# Shaping a minibinder for L-rhamnose mutarotase

A tryptophan, the second of an adjacent pair in one helix, is the landmark of this site on L-rhamnose mutarotase from Hyphomicrobiales. The site also takes in several arginines and a loop bearing two aspartates. Every structure and every effect on binding described here is inferred by computation, and none has been measured.

Target sequence: MTGPLRQGSAVAIAPDLIERYRDLHANPWPEVGRLIHESNVRNYSIFFLPTHNLAFSYSEYIGTDRAADRAKMASHQVMRNWWAECRPCQVPLSAPDGDRLWTDLEPIFFQP

Starting binder: SVMRFLASLTDEEFQVFLAIALKAKEYYKKYRKKGYLTEEDKKELERIFEKHPQYREYVIEFVKQGLPDFDYF

Co-folded model of the target and the binder:
Amino acid sequence: MTGPLRQGSAVAIAPDLIERYRDLHANPWPEVGRLIHESNVRNYSIFFLPTHNLAFSYSEYIGTDRAADRAKMASHQVMRNWWAECRPCQVPLSAPDGDRLWTDLEPIFFQP
Amino acid sequence: SVMRFLASLTDEEFQVFLAIALKAKEYYKKYRKKGYLTEEDKKELERIFEKHPQYREYVIEFVKQGLPDFDYF
């Protein structure tokens, strides 16, 4: 393996729910952070562009079976509750690609 | 939304839903045909939907089309 799987994605945030979305991520539930870490996700970062109401995420996956790690994370009630709080704030940029809400970003440059 | 449905499930109900959805996804991957559900799978989903009837048609259609990647942070 040549290193972690790096992924960037983007979603819009409903204008009337920007402050809710900011508050959720300024005060994350501690169990959510543990579950993200246990799912072999590292450096999970979300950036917000207020001029366009866009959120961007970046993460790195260091596991061997991403689908299994994601399913295990989803098996926890607290994680499903967290997603239920976040989802109303999010607006897809276009029709979801496959079964994802966030739009995948094309990687075009990486400097280690 | 599907996230409110998933949040309404107990952990046991979620495991049943997930197993069914993964089977349907593997069927699509192999045969390029969405939405396969056995009669047993339909019965298990009906048990879940008796508690959550407002989600019935949405979730059945979603299971036939595919699961989200669980990336709704």
């Amino acid at each position: 393996m040549t290193g972690p799987l790096r992924q960037g994605s983007a979603v819009a945030i409903a204008p009337d729910l920007i402050e809710r979305y900011r508050d959720l991520h300024a005060n994350p539930w501690p169990e959510v952070g543990r579950l993200i870490h246990e799912s072999n996700v590292r450096n999970y970062s979300i950036f917000f562009l207020p001029t366009h109401n866009l959120a961007f995420s970046y993460s790195e996956y260091i596991g061997t079976d991403r689908a299994a790690d994601r399913a295990k994370m989803a098996s926890h009630q607290v994680m499903r509750n967290w997603w239920a709080e976040c989802r109303p704030c999010q607006v897809p940029l276009s029709a979801p690609d496959g079964d994802r809400l966030w739009t995948d970003l094309e990687p075009i440059f990486f400097q280690p | 939304s599907v996230m409110r449905f998933l949040a309404s499930l107990t952990d046991e109900e979620f495991q049943v839903f997930l197993a069914i959805a993964l089977k349907a996804k593997e069927y699509y991957k192999k045969y390029r045909k969405k939405g396969y559900l056995t009669e047993e799978d339909k019965k298990e989903l009906e048990r879940i939907f008796e508690k959550h009837p407002q989600y019935r048609e949405y979730v059945i259609e979603f299971v036939k089309q595919g699961l989200p990647d669980f990336d709704y942070f």

The landmark is the target's W83. The binder has 73 residues, with four helices and a C-terminal tail, and at the outset it cannot be placed on the target with confidence. Each design is compared with the parent sequence, meaning the best one so far.

## The binder's tail and second helix

What happens with D11H in the second helix and F70M in the tail?

The pair is predicted to impair binding. It removes a negative charge and exchanges an aromatic ring for a flexible chain, but neither this design nor its parent docks reliably, so contacts offer no explanation.

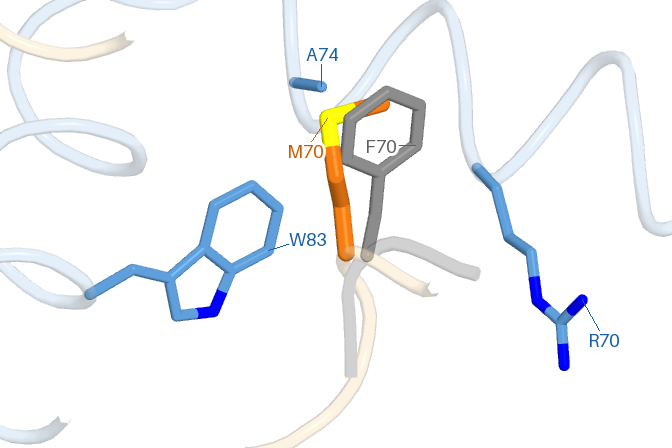
F70M beside the target's R70, A74 and W83, with the old side chain gray, the new one orange and target residues blue. In every panel, a dashed line is a polar contact in that particular model; the text goes by what most predictions agree on, which may be fewer bonds.

How does F73Y, at the tip of the tail, fare?

Adding this hydroxyl to the ring is predicted to diminish binding. The binder's placement stays uncertain, so there is no telling what the hydroxyl meets.

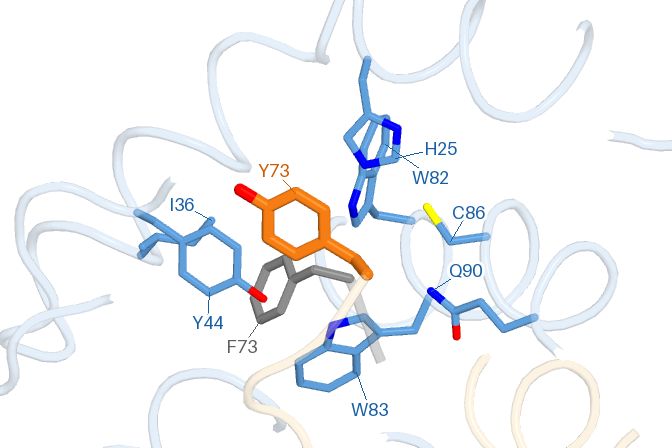
F73Y among target residues including I36, Y44, W82 and W83.

What comes of combining L6V in the first helix with D11N and F70H?

Binding is predicted to suffer. The design shortens one hydrophobic side chain, neutralizes an acid and makes a ring polar, still without a dependable binding mode to interpret.

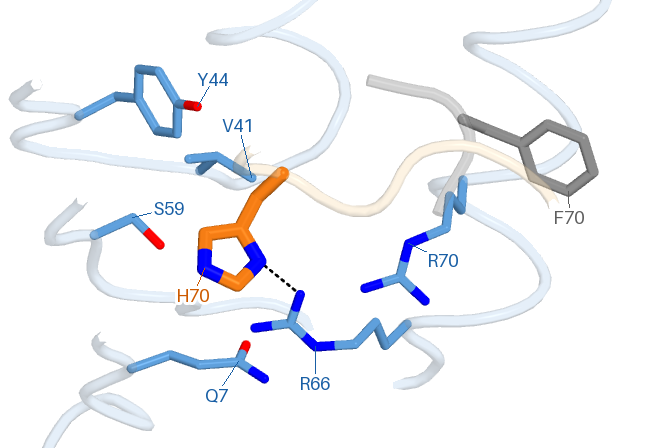
F70H near the target's Y44, R66 and R70, with the old binder laid onto the new pose.

Does L18I in the second helix make a difference?

It is predicted to impair binding. Isoleucine branches closer to the backbone and generally suits helices less well than leucine, though without a trustworthy complex that is only a guess. The starting sequence remains the parent.

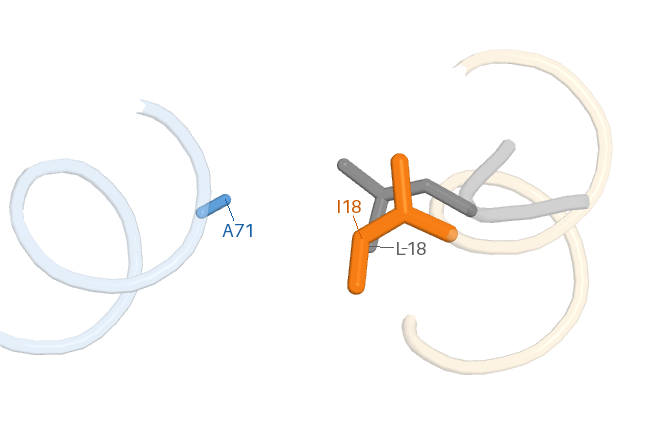
L18I next to the target's A71.

## The binder's outer helices and the target's arginines

What if L6V and F70H are joined by K64R in the fourth helix?

Together they are predicted to boost binding greatly, and all three pass into the new parent sequence. The binder now settles into a defined position. The backbone of its V6 hydrogen-bonds to the target's R80, while H70 only grazes the target's R70, R100 and W102. The binder's R64 finds no lasting partner, so these few contacts hardly account for so large a change.

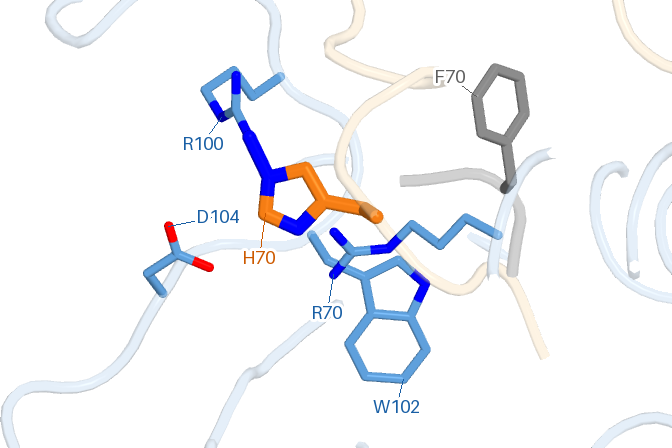
F70H with the target's R70, R100, W102 and D104, the old binder laid onto the new pose.

How does the binder respond to M3V in the first helix and D11S in the second?

Predicted binding falls sharply, and the defined placement is lost. In the parent, M3 lies against the target's W83 and R87. D11 forms a salt bridge with the target's R80, touches S75 and hydrogen-bonds to the backbone of Q77. Both replacements are shorter and may not reach these partners, but their effects cannot be separated.

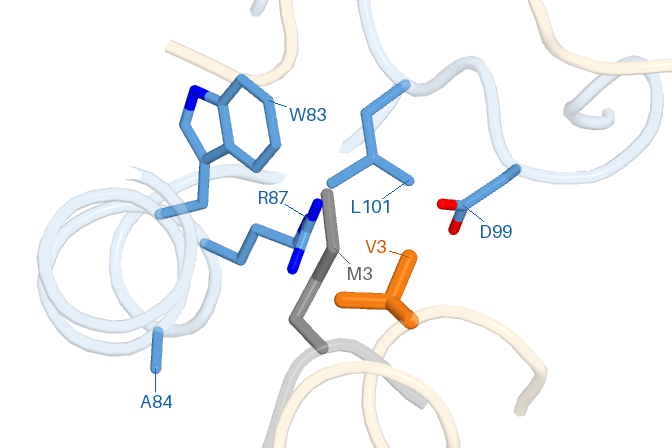
M3V near the target's W83, A84 and R87.

What do V6A, R64K and H70F do together?

They are predicted to impair binding severely. This is the starting sequence again except for alanine at position 6, and it docks just as uncertainly. The hydrogen bond from V6 to the target's R80 and the light contacts of H70 can no longer be traced, and no single substitution can be blamed.

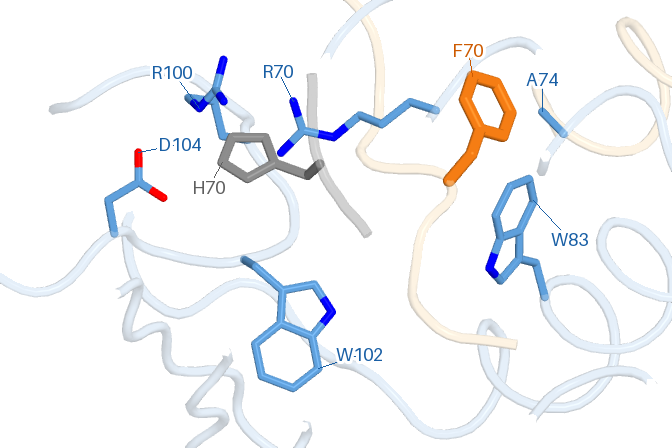
H70F near the target's R70, A74 and W83, with the variant laid onto the earlier design's pose.

What is the effect of D11N alone?

Binding is predicted to stay about the same, so the parent stands. N11 trades the salt bridge with the target's R80 for a hydrogen bond, keeps touching S75, and bonds to the backbones of S75 and Q77. The binder's H70 also settles against the target's W102. Hydrogen bonding seems able to stand in for charge here.

This design differs from the earlier L6V, D11N and F70H combination only by K64R. Its far better predicted binding therefore points to R64, although contacts do not reveal why.

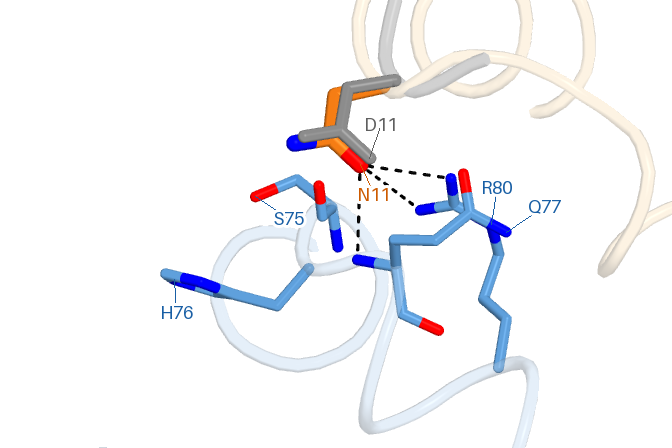
D11N with the target's S75, H76, Q77 and R80.

What follows from Q65N in the fourth helix, with D71L and F73E in the tail?

The trio is predicted to diminish binding greatly, leaving no reliable docking. The parent's Q65 only brushes the target, but D71 forms salt bridges with the target's R66 and R70. F73 nestles among the target's V32, I36, Y44 and W82, with backbone hydrogen bonds to Y21 and Q90. Putting a hydrophobic residue by the arginines and an acid in the hydrophobic pocket plausibly mismatches both places.

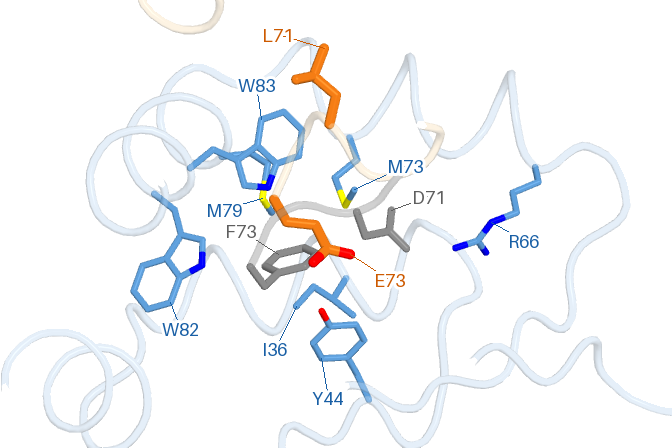
F73E and D71L near the target's I36, Y44, R66 and W83, with the variant laid onto the earlier design's pose.

## The binder's third helix and the rim of the interface

What does reversing a charge in the third helix, with K51E, do?

The substitution is predicted to improve binding and joins the parent sequence. Neither side chain holds a steady contact with the target. Elsewhere, the binder's A7 comes to rest on the target's N81, and its G66 makes a backbone-to-backbone hydrogen bond with the target's L101. The benefit appears indirect, perhaps through overall charge or the binder's own fold.

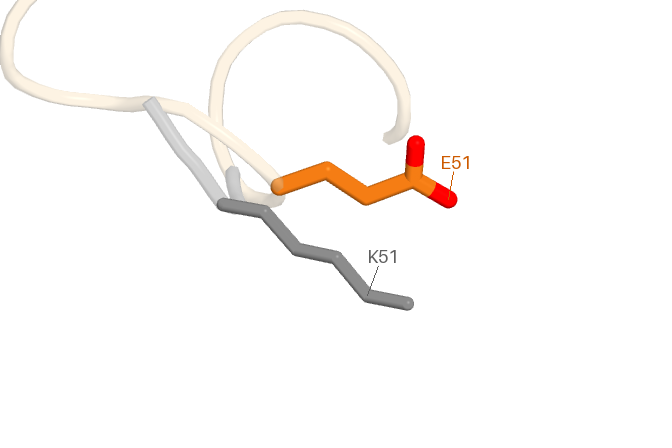
K51E, with no target residue close enough to be drawn.

How does D11N behave when paired with P68V in the tail?

Predicted binding is essentially unchanged, and neither substitution is kept. N11 again hydrogen-bonds to the target's R80 and to the backbones of S75 and Q77. The binder's position 68 has no stable partner as proline or valine, which may explain its tolerance.

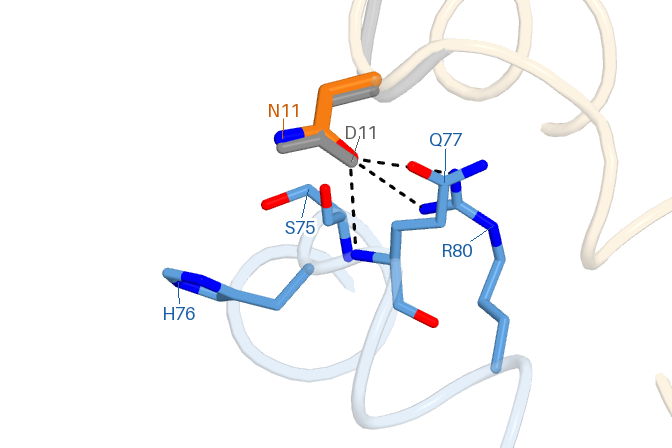
D11N alongside the target's S75, Q77 and R80.

## The target's W83 pocket and D97 loop

What results from Y28W in the second helix together with H70F?

This pair is predicted to boost binding, and both are carried forward. Like the tyrosine, W28 lies against the target's D97 and G98, though its hydrogen bond now goes to the backbone of D97. Where H70 leaned only on the target's W83, F70 also covers A74 and R70 and bonds to R70 through its backbone.

The binder's R64 gains a backbone bond to the target's G98, D69 a salt bridge to R66, and F14 a contact with S75, while T10 and D11 lose some contacts. Broader burial of the ring may help, but the credit belongs to the pair. Phenylalanine was also present in designs that docked poorly, so its value probably depends on the rest of the sequence.

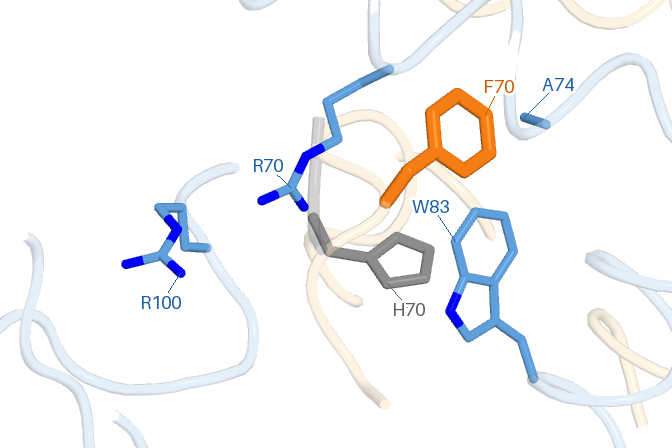
H70F with the target's R70, A74, W83 and R100.

What about F14Y in the second helix, Q65H and Y72K?

A large loss of binding is predicted, and the binder shifts. Y14 keeps the phenylalanine's contacts with the target's A74, S75 and R80. H65 gives up glutamine's hydrogen bond to the target's R87 for contacts with D97, G98 and R100. The binder's Y72 had rested on the target's W83 and L101, whereas K72 reaches W102 and forms a salt bridge with D104. The new polar contacts may not repay the lost aromatic packing, and the binder's M3 and A7 lose contacts too.

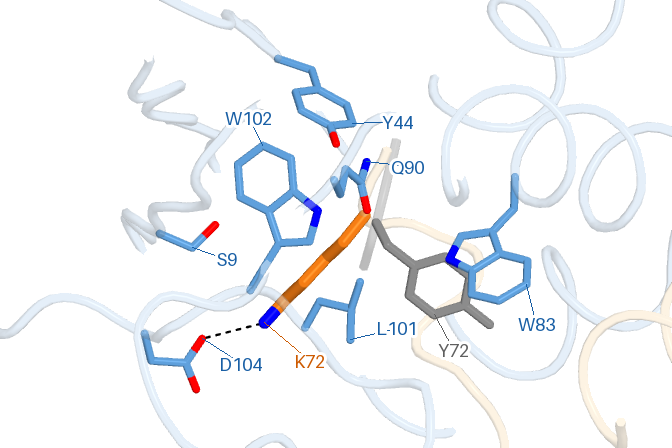
Y72K among the target's W83, Q90, L101, W102 and D104.

How does F70M perform on its own in this parent?

It is predicted to impair binding. Methionine still touches the target's A74 and W83 but loses both the packing and the backbone hydrogen bond with R70. The binder's D69 also loses its salt bridge to the target's R66, although D11 regains some contacts. A flat ring probably spans the space between arginine and tryptophan better than a flexible chain.

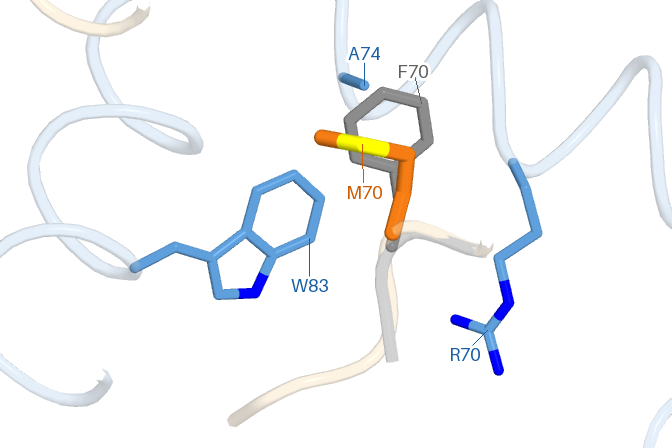
F70M with the target's R70, A74 and W83.

## The target's R80 and its surroundings

Where do V6Y, Q65V and F73M lead?

They are predicted to diminish binding markedly, with a shift in the binder's position. Y6 keeps the backbone bond to the target's R80 and adds packing against it. V65 touches the target's D99 but cannot make glutamine's hydrogen bond to R87. The binder's F73 had filled a pocket formed by the target's I36, Y44, M73, M79 and W83, whereas its replacement makes only a backbone bond to Q90. Emptying that pocket is a likely cost, though it is not tested alone.

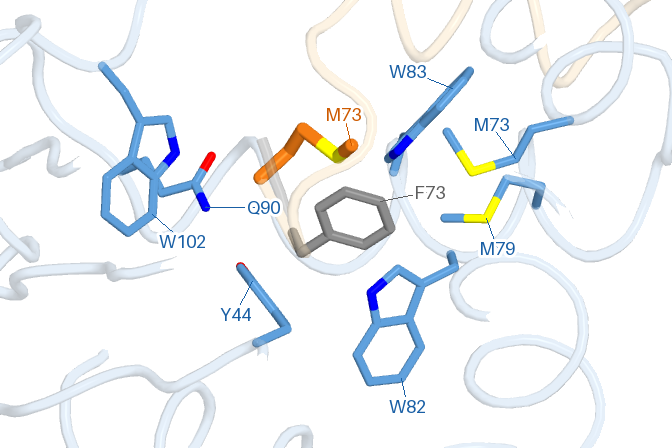
F73M near the target's Y44, M73, M79, W83 and Q90.

What happens when F14Y accompanies R64Q?

Binding is predicted to be much weaker. Y14 again touches the same target residues, A74, S75 and R80. The binder's R64 had backbone bonds to the target's D97 and G98, and Q64 keeps only the latter. The binder's F70 also loses contact with the target's A74. These modest changes explain the drop poorly. Losing a positive charge near an acidic loop could matter, as could the added hydroxyl.

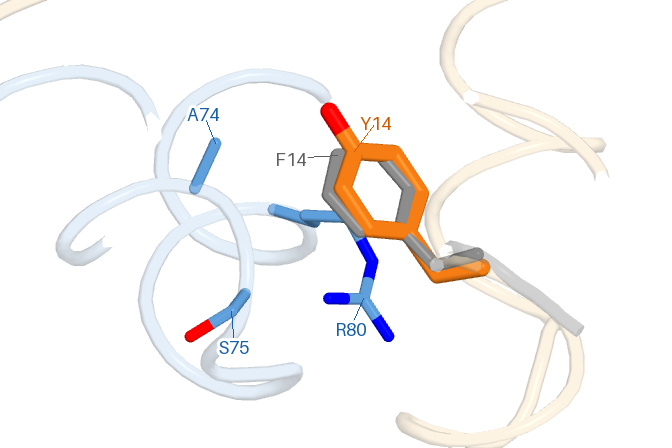
F14Y beside the target's A74, S75 and R80.

What is the outcome of V6H, V63E in the fourth helix and L67I in the tail?

The combination is predicted to impair binding heavily, and the binder no longer docks with confidence. The parent's V6 bonds to the target's R80 through its backbone, V63 skims G98, and L67 skims R87 and L101. Such slight contacts say little about the cause. These hydrophobic side chains may instead support the binder's own shape.

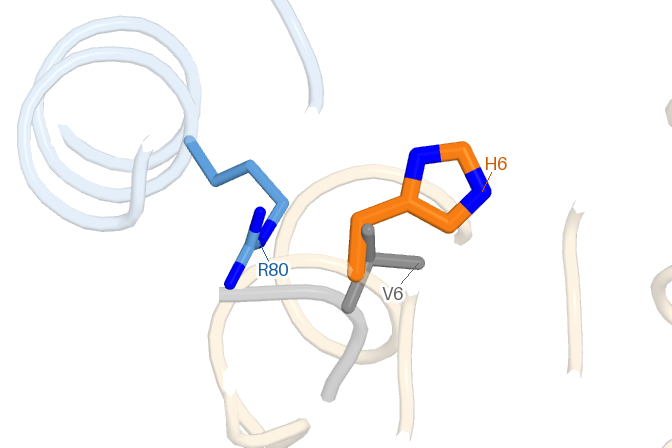
V6H next to the target's R80.

## What the target asks of a binder

The best design carries L6V, Y28W, K51E and K64R, with F70 restored. It is predicted to bind far better than the start, through a confidently modelled interface.

Its sequence: SVMRFVASLTDEEFQVFLAIALKAKEYWKKYRKKGYLTEEDKKELERIFEEHPQYREYVIEFVRQGLPDFDYF

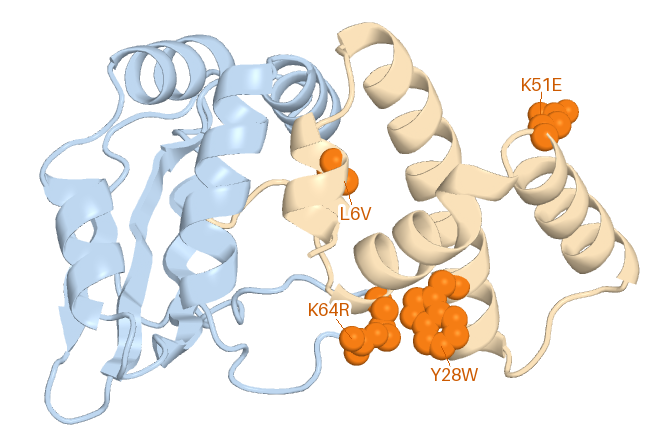
The whole final complex, with the target pale blue, the binder pale orange and side chains that differ from the start as orange spheres.

The predictions favor a tail that interleaves aromatic and acidic residues. The binder's F70, Y72 and F73 gather around the target's W83, with F73 reaching into the pocket by I36 and Y44. Its D69 and D71 pair with the target's R66 and R100, and D71 with R70 as well.

At the target's R80, the models favor backbone hydrogen bonds from the binder's V6 and L9, packing from A7 and F14, and aspartate or asparagine at position 11. Nearby, the binder's M3 rests on the target's A84 and R87, Q65 bonds to R87, R4 pairs with E85, and L18 touches A71. The target's loop from D97 to D99 is met by the binder's W28, R32 and R64, with arginine preferred over lysine at 64. Away from the interface, glutamate is favored over lysine at 51.

The predictions argue against methionine at the binder's position 70. Less certainly, since these were tried only in combinations, they discourage replacing the rings at 72 and 73 with nonaromatic side chains, removing the acid at 71, shortening M3 or adding a hydroxyl to F14.